The target is a TIGR03067 domain-containing protein from a Planctomycetales bacterium.

Target sequence: MLQGSWTLVSGEQDGVEIPAADLDEYHLTITGNRHLVQWAGAVLEGTHTIDESQTPIAIDSADSVGPFEGMSLKGIVELDGNQLNICFAAPGQPRPTEFTTRDNKATVLHRWKRQDQ

Starting binder sequence: MEEIIREAREALELLKELQESGAEVSPLLYYNIFFIKKFLEAIDNGESKEEIAKFLKGGKLKRQLKEAKEIIKEALEEALQ

Backbone model:
């Protein structure tokens, strides 16, 4: 379901879009409950848990390496074929209810596309 | 190279001031600072020119630095009100 390799299609962090020229430098790999993100010369990694009984599907993440390492983030995820959208609130904030950062500037939204084989 | 390393270290010093003020740190600033710290780690660890260039390509580090400094300065100004 979420397993595999993904490339970034778009992203916004606290209402600021990731420049189009930077998108191809982000790669996400999900293996089991672990994730790894390559961001140019930097690497982020951590673990997550999924609650499919929620709508949108809930995700909790804890990165061992990353901007929020040592913290827990509450988020939502949706999978539409080959596109995976993930939205996280800042640590200590309530889980987002929509895939946007416009109405809640303390959120991060990444839209991924499954990497072709 | 020496100038951008100095700018990166200055950004981290500004962050210390913000943290001491008790102001909240935005999600975007967390990403900026993480990228900047990873760049400085690559420098300090003596990583290859090719690995370091990944941070510099396309003006990427410059954008992270500018963004971080702007956010920190605005937050510090608000904390003084």
């Amino acid at each position: 379901m979420l397993q595999g390799s993904w490339t970034l299609v778009s992203g916004e962090q606290d209402g600021v879009e990731i420049p189009a020229a930077d998108l191809d430098e982000y790669h996400l790999t999900i293996t089991g409950n672990r994730h790894l993100v390559q961001w140019a010369g930097a690497v982020l990694e951590g673990t997550h848990t999924i609650d499919e009984s929620q709508t949108p599907i809930a995700i909790d993440s804890a990165d061992s390496v990353g901007p929020f390492e040592g913290m827990s983030l509450k988020g939502i995820v949706e999978l539409d074929g080959n596109q995976l959208n993930i939205c996280f609130a800042a640590p200590g904030q309530p889980r987002p209810t929509e895939f946007t950062t416009r109405d809640n500037k303390a959120t991060v939204l990444h839209r991924w596309k499954r990497q072709d084989q | 190279m020496e100038e951008i390393i100095r700018e990166a270290r200055e950004a981290l010093e500004l962050l210390k001031e913000l943290q001491e003020s008790g102001a909240e740190v935005s999600p975007l600033l967390y990403y900026n600072i993480f990228f900047i710290k990873k760049f400085l780690e690559a420098i300090d660890n003596g990583e290859s020119k090719e690995e370091i260039a990944k941070f510099l390509k396309g003006g990427k580090l410059k954008r992270q630095l500018k963004e971080a400094k702007e956010i920190i300065k605005e937050a510090l100004e608000e904390a003084l009100q």

All structures here are generated by a model, and every effect on binding is predicted from those interfaces rather than measured.

## Design 1

The starting binder is the first template, and editing it with p.Phe35Tyr, p.Lys54Pro and p.Gln64Met is predicted to weaken binding. Tyr35 adds target Ala42 to its contacts and Met64 keeps target Trp39, but Pro54 loses target Gly41. Proline may strain helix 3, and binder Phe34 also leaves target Leu44 and Val65.

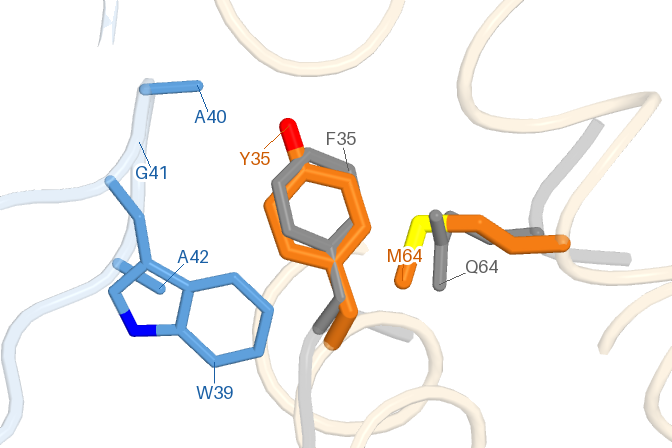
Edits p.Phe35Tyr and p.Gln64Met near target Trp39, Ala40 and Ala42, with old side chains gray, new ones orange and target residues blue. Each close-up shows one of several predicted models, with close polar atoms joined by dashes; the text counts only contacts that most of the models share.

## Design 2

With p.Glu24Pro, p.Tyr30Phe and p.Gln64Lys, the binder is predicted to bind much more weakly. Position 24 has no steady contact either way, and Phe30 retains the tyrosine's packing against target Pro67, Phe68 and Met71. The likelier costs are that Lys64 abandons target Trp39 and binder Phe34 loses target Leu44 and Val65.

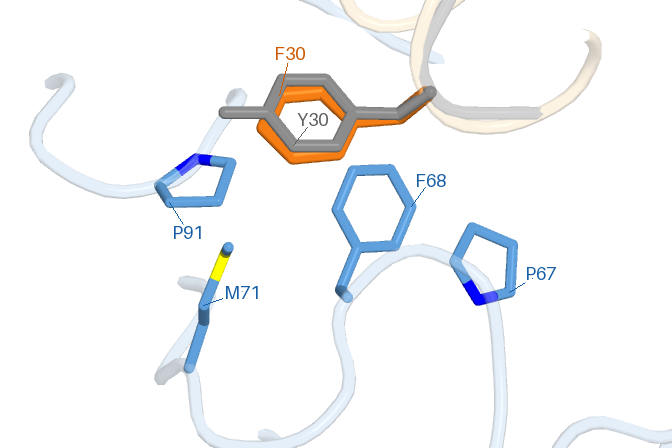
Edit p.Tyr30Phe beside target Pro67, Phe68 and Met71.

## Design 3

Together, p.Phe35Leu, p.Lys54Arg and p.Glu67Ser are expected to hurt badly. Leu35 still meets target Trp39 and Ala40, though without an aromatic face. Arg54 gives up target Ala40 and Gly41, Ser67 loses a marginal contact with target Val16, and binder Gln64 comes away from target Trp39.

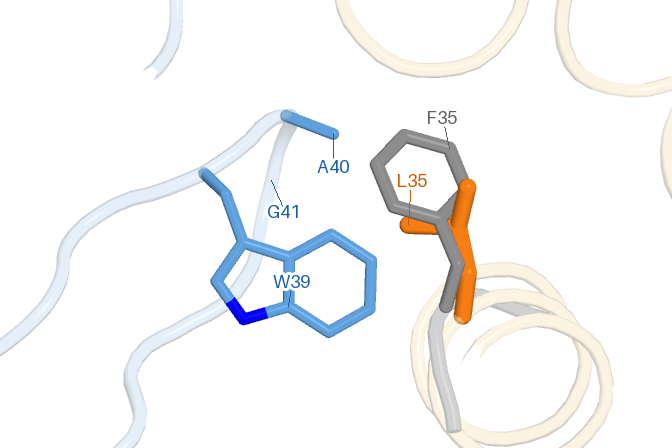
Edit p.Phe35Leu beside target Trp39, Ala40 and Gly41.

## Design 4

Weaker binding is predicted for p.Tyr31Ile, p.Lys54Arg and p.Gln64Glu. Ile31 keeps most of the tyrosine's partners but falls short of target Val108, while Arg54 only grazes target Ala40 and Gly41. Both Glu64 and binder Phe34 lose target Trp39, suggesting poorer coverage of its broad ring.

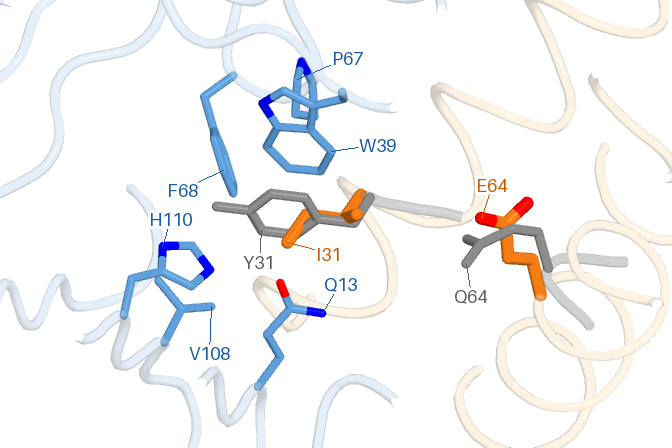
Edits p.Tyr31Ile and p.Gln64Glu near target Gln13, Trp39, Pro67 and Val108.

## Design 5

The edits p.Leu28Gln, p.Phe35Leu and p.Arg63Gly are predicted to weaken binding sharply. Gln28 trades packing on target Val16 for hydrogen bonds to target Gln13 and Asp14, and Leu35 loses target Ala40. Gly63 removes a salt bridge to target Asp22, and its flexibility may loosen helix 4.

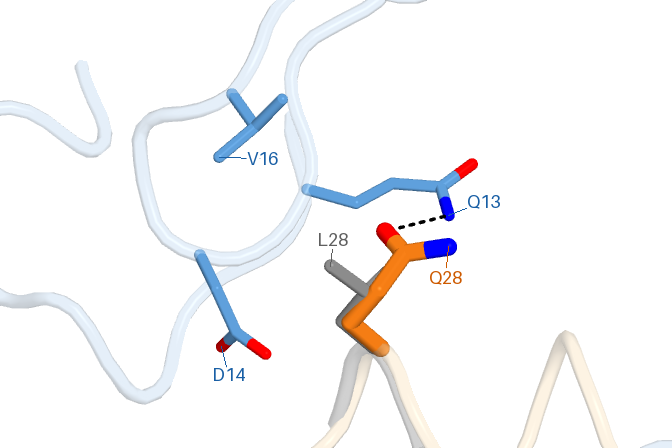
Edit p.Leu28Gln beside target Gln13, Asp14 and Val16.

## Design 6

The single edit p.Val25Met is expected to help, and this design becomes the template. Neither residue at this loop position makes steady contact with the target, so any effect is probably indirect. The backbone of binder Leu28 gains a hydrogen bond to target Asp14, but designs 3 and 4 also have that bond, so it is an incomplete explanation.

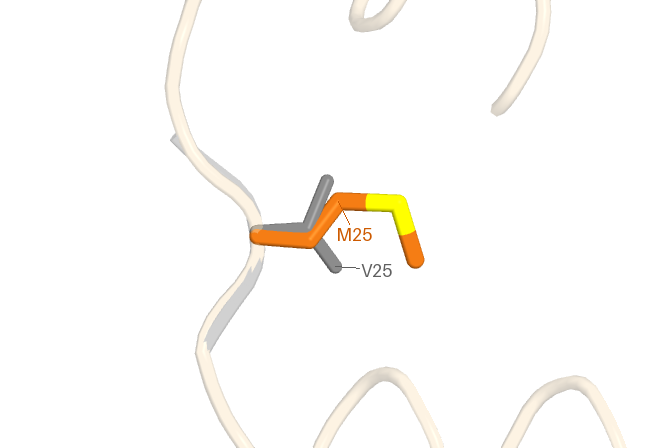
Edit p.Val25Met, with no target residue close enough to draw.

## Design 7

A binder carrying p.Ser26Pro, p.Phe35Lys and p.Gln64Lys is predicted to bind far more weakly than the new template. Pro26 cannot donate the serine's hydrogen bond to target Asp14, and Lys64 again loses target Trp39. Lys35 exchanges target Ala40 for Ala42, placing a charge on a nonpolar patch that probably suits phenylalanine better.

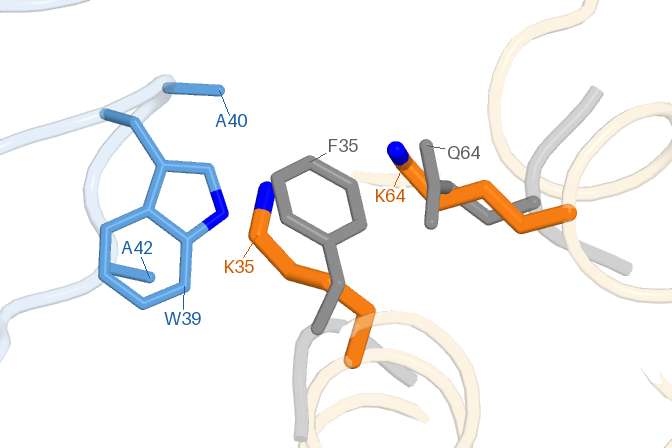
Edits p.Phe35Lys and p.Gln64Lys near target Trp39, Ala40 and Ala42.

## Design 8

Combining p.Ile5Val, p.Phe35Tyr and p.Gln64Ser is expected to hurt. Position 5 lies outside the interface, and the short Ser64 no longer reaches target Trp39. As in design 1, Tyr35 gains target Ala42 while binder Lys38 loses it and binder Phe34 loses target Leu44, so the added hydroxyl may displace its neighbors.

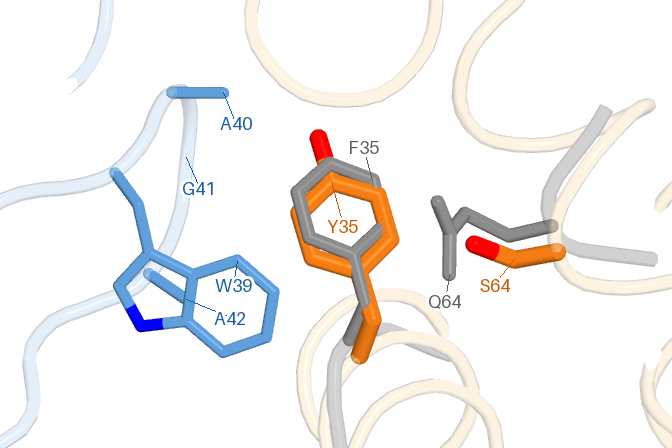
Edits p.Phe35Tyr and p.Gln64Ser near target Trp39, Ala40 and Ala42.

## Design 9

Binding is predicted to weaken greatly with p.Pro27Asn, p.Lys38Val and p.Arg63Asn. The binder cannot be placed reliably, so its new contacts are unknown. In the template, Pro27 rests against target Asp14, Ala90 and Ala106, Lys38 lies on target Ala42, and Arg63 pairs with target Asp22. Disturbing all three sites at once may be too much.

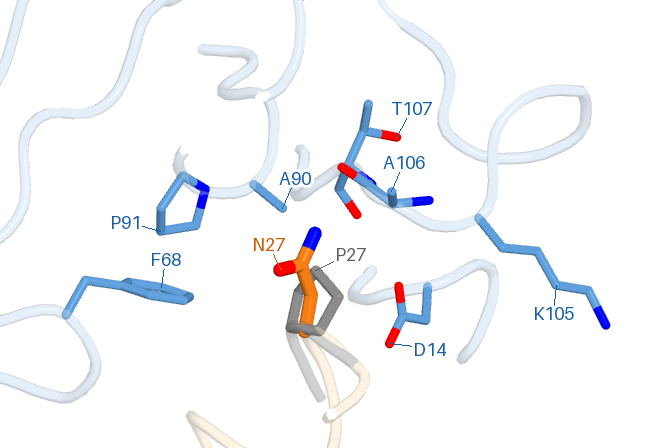
Edit p.Pro27Asn, laid onto the template's pose, near target Asp14, Ala90 and Ala106.

## Design 10

The set p.Pro27Phe, p.Tyr31Phe and p.Arg63Glu is expected to hurt considerably. Phe27 reaches past target Ala90 and Ala106 to Leu73 and Phe88, but the pose shifts, perhaps to accommodate its bulk. Phe31 loses target Gln13 and Val108 while gaining Ala42 and Leu44. Glu63 forfeits the salt bridge, since it shares the negative charge of target Asp22.

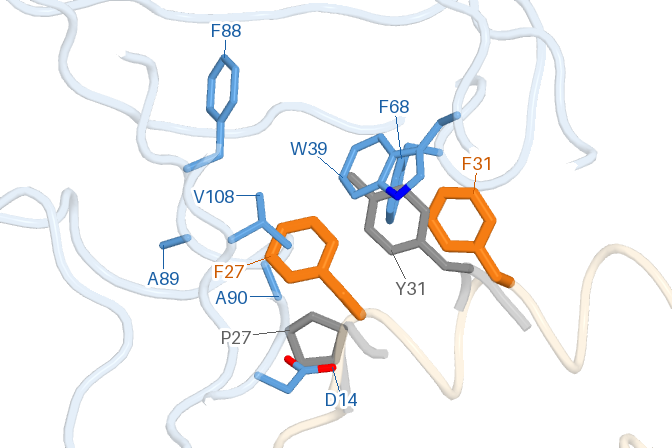
Edits p.Pro27Phe and p.Tyr31Phe among target Trp39, Phe68, Phe88 and Val108.

## Design 11

On its own, p.Pro27Val is predicted to leave binding essentially unchanged, and the template stays. Valine keeps the proline's contacts and adds target Phe68. Unlike proline, it has a backbone NH, and it gains a backbone hydrogen bond to target Asp14. These gains may be offset as binder Ser26 loses its bond to that aspartate and binder Tyr30 leaves target Met71.

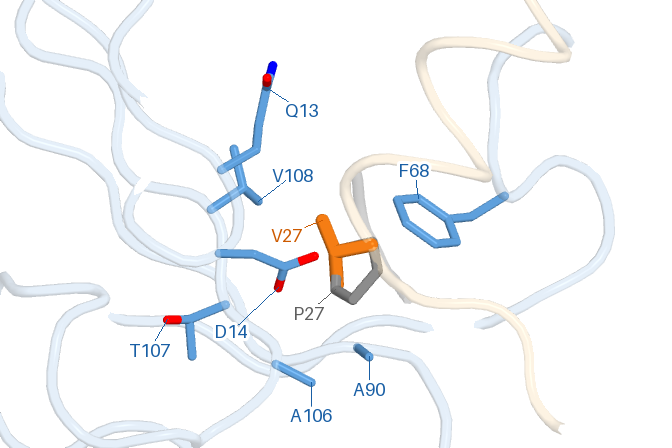
Edit p.Pro27Val among target Asp14, Phe68, Ala90 and Ala106.

## Design 12

Introducing p.Lys54Arg, p.Lys57Ser and p.Gln64Phe is predicted to weaken binding. Phe64 preserves contact with target Trp39, but Arg54 loses target Ala40 and scarcely meets Gly41. Ser57 remains at the fringe of target Glu25, now without a complementary charge, and binder Leu28 loses its backbone bond to target Asp14.

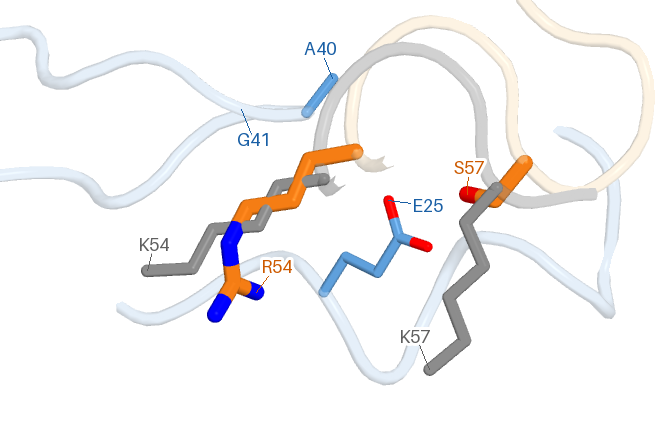
Edits p.Lys54Arg and p.Lys57Ser near target Glu25, Ala40 and Gly41.

## Design 13

With p.Ser26Pro, p.Tyr30Ala and p.Lys60Arg, the binder is predicted to bind more tightly, and all three edits enter the template. Pro26 gives up the hydrogen bond to target Asp14, Ala30 loses target Met71, and Arg60 keeps the salt bridge to target Glu25 but leaves Asp22 and Ala40. These losses do not explain the result. Possibly proline steadies the start of helix 2, or the smaller alanine lets it settle, as binder Leu28 now reaches target Ala106 and Val108.

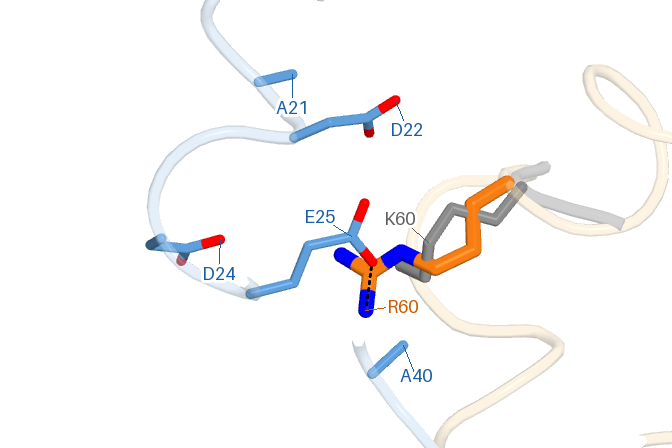
Edit p.Lys60Arg near target Asp22, Glu25 and Ala40.

## Design 14

Adding p.Pro27Val, p.Arg60Ile and p.Arg63Asn is predicted to strengthen binding, making this design the template. Where the proline touched only target Ala106, Val27 also packs against target Gln13, Asp14, Phe68, Ala90, Thr107 and Val108, with a backbone hydrogen bond to Asp14. Both arginine salt bridges disappear: Ile60 instead lies against target Asp22, Glu25 and Ala40, and Asn63 hydrogen-bonds to Asp22. Close fit may matter more than exposed charge pairs here. Valine alone was neutral in design 11, so its value may depend on the accompanying or inherited edits.

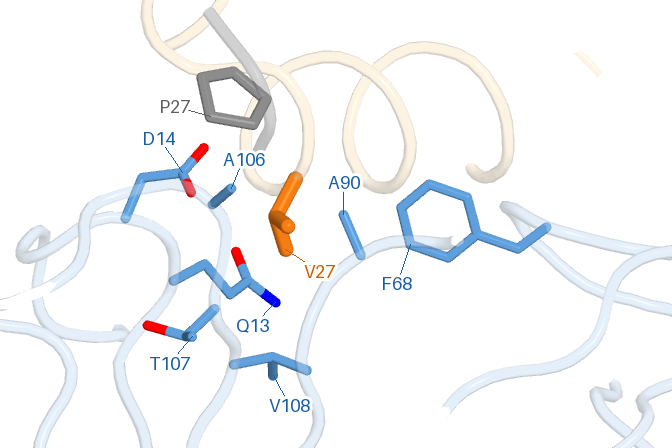
Edit p.Pro27Val, with the old binder laid onto the new pose, among target Asp14, Phe68, Ala90 and Val108.

## Design 15

The combination of p.Lys57Glu, p.Ile60Ala and p.Glu67Met is expected to hurt. Glu57 brings a like charge close to target Glu25, where lysine had packed, and Ala60 retains only glancing contact with target Asp22 and Ala40. Met67 gains packing on target Gln13 and Val16, apparently too little to compensate.

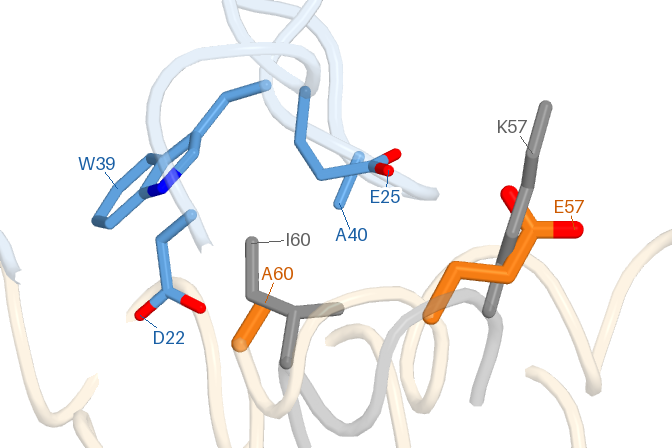
Edits p.Ile60Ala and p.Lys57Glu near target Asp22, Glu25 and Ala40.

## Design 16

After p.Val27Leu, p.Leu28Val and p.Asn63His, the binder is predicted to bind more weakly. His63 keeps a hydrogen bond to target Asp22, but Leu27 loses target Gln13 and Val108, and Val28 loses target Val16. Both backbone bonds to target Asp14 vanish, suggesting that exchanging the two side-chain shapes unseats the start of helix 2.

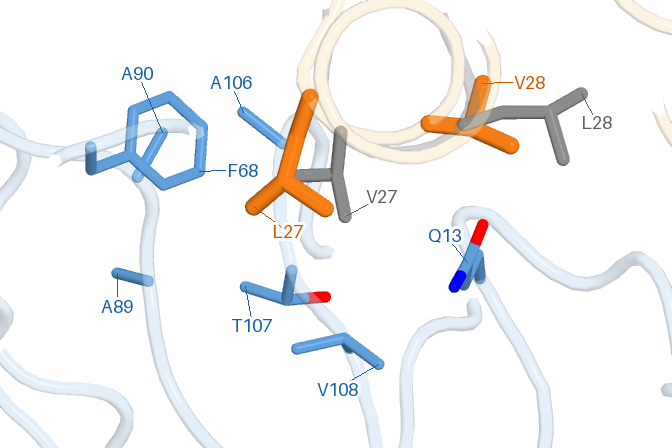
Edits p.Val27Leu and p.Leu28Val near target Gln13, Phe68, Ala106 and Val108.

## What the predictions favor

Design 14 is the best overall and is predicted to bind much more tightly than the starting binder. It carries p.Val25Met, p.Ser26Pro, p.Pro27Val, p.Tyr30Ala, p.Lys60Ile and p.Arg63Asn.

Final binder sequence: MEEIIREAREALELLKELQESGAEMPVLLAYNIFFIKKFLEAIDNGESKEEIAKFLKGGILKNQLKEAKEIIKEALEEALQ

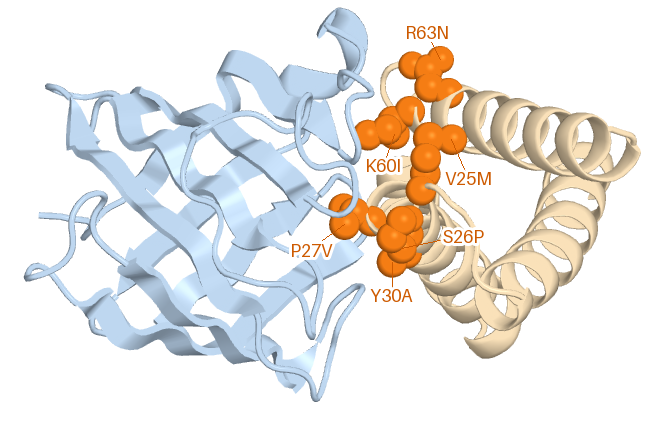
The final complex, with the target pale blue, the binder pale orange and side chains that differ from the start as orange spheres.

Binder helix 2 carries most of the interface. The predictions favor a compact, branched residue at 27 against target Phe68, Ala90, Ala106 and Val108, followed by Leu28, with both backbones bonding to target Asp14. Binder Met25, Pro26 and a small residue at 30 accompany this arrangement. The aromatic binder residues Tyr31, Phe34 and Phe35 cover target Trp39 and its nonpolar surroundings, joined by binder Gln64, while binder Lys54 rests on target Gly41. Facing target Asp22 and Glu25, the favored binder has lysine at 57, a substantial aliphatic side chain at 60 and a hydrogen-bond donor at 63.

The predictions discourage bulky residues at binder position 27, acidic ones at 57 or 63, and replacement of Tyr31, Phe35, Lys54 or Gln64. Only p.Val25Met and p.Pro27Val are tested alone, so the other preferences are inferred from groups of edits.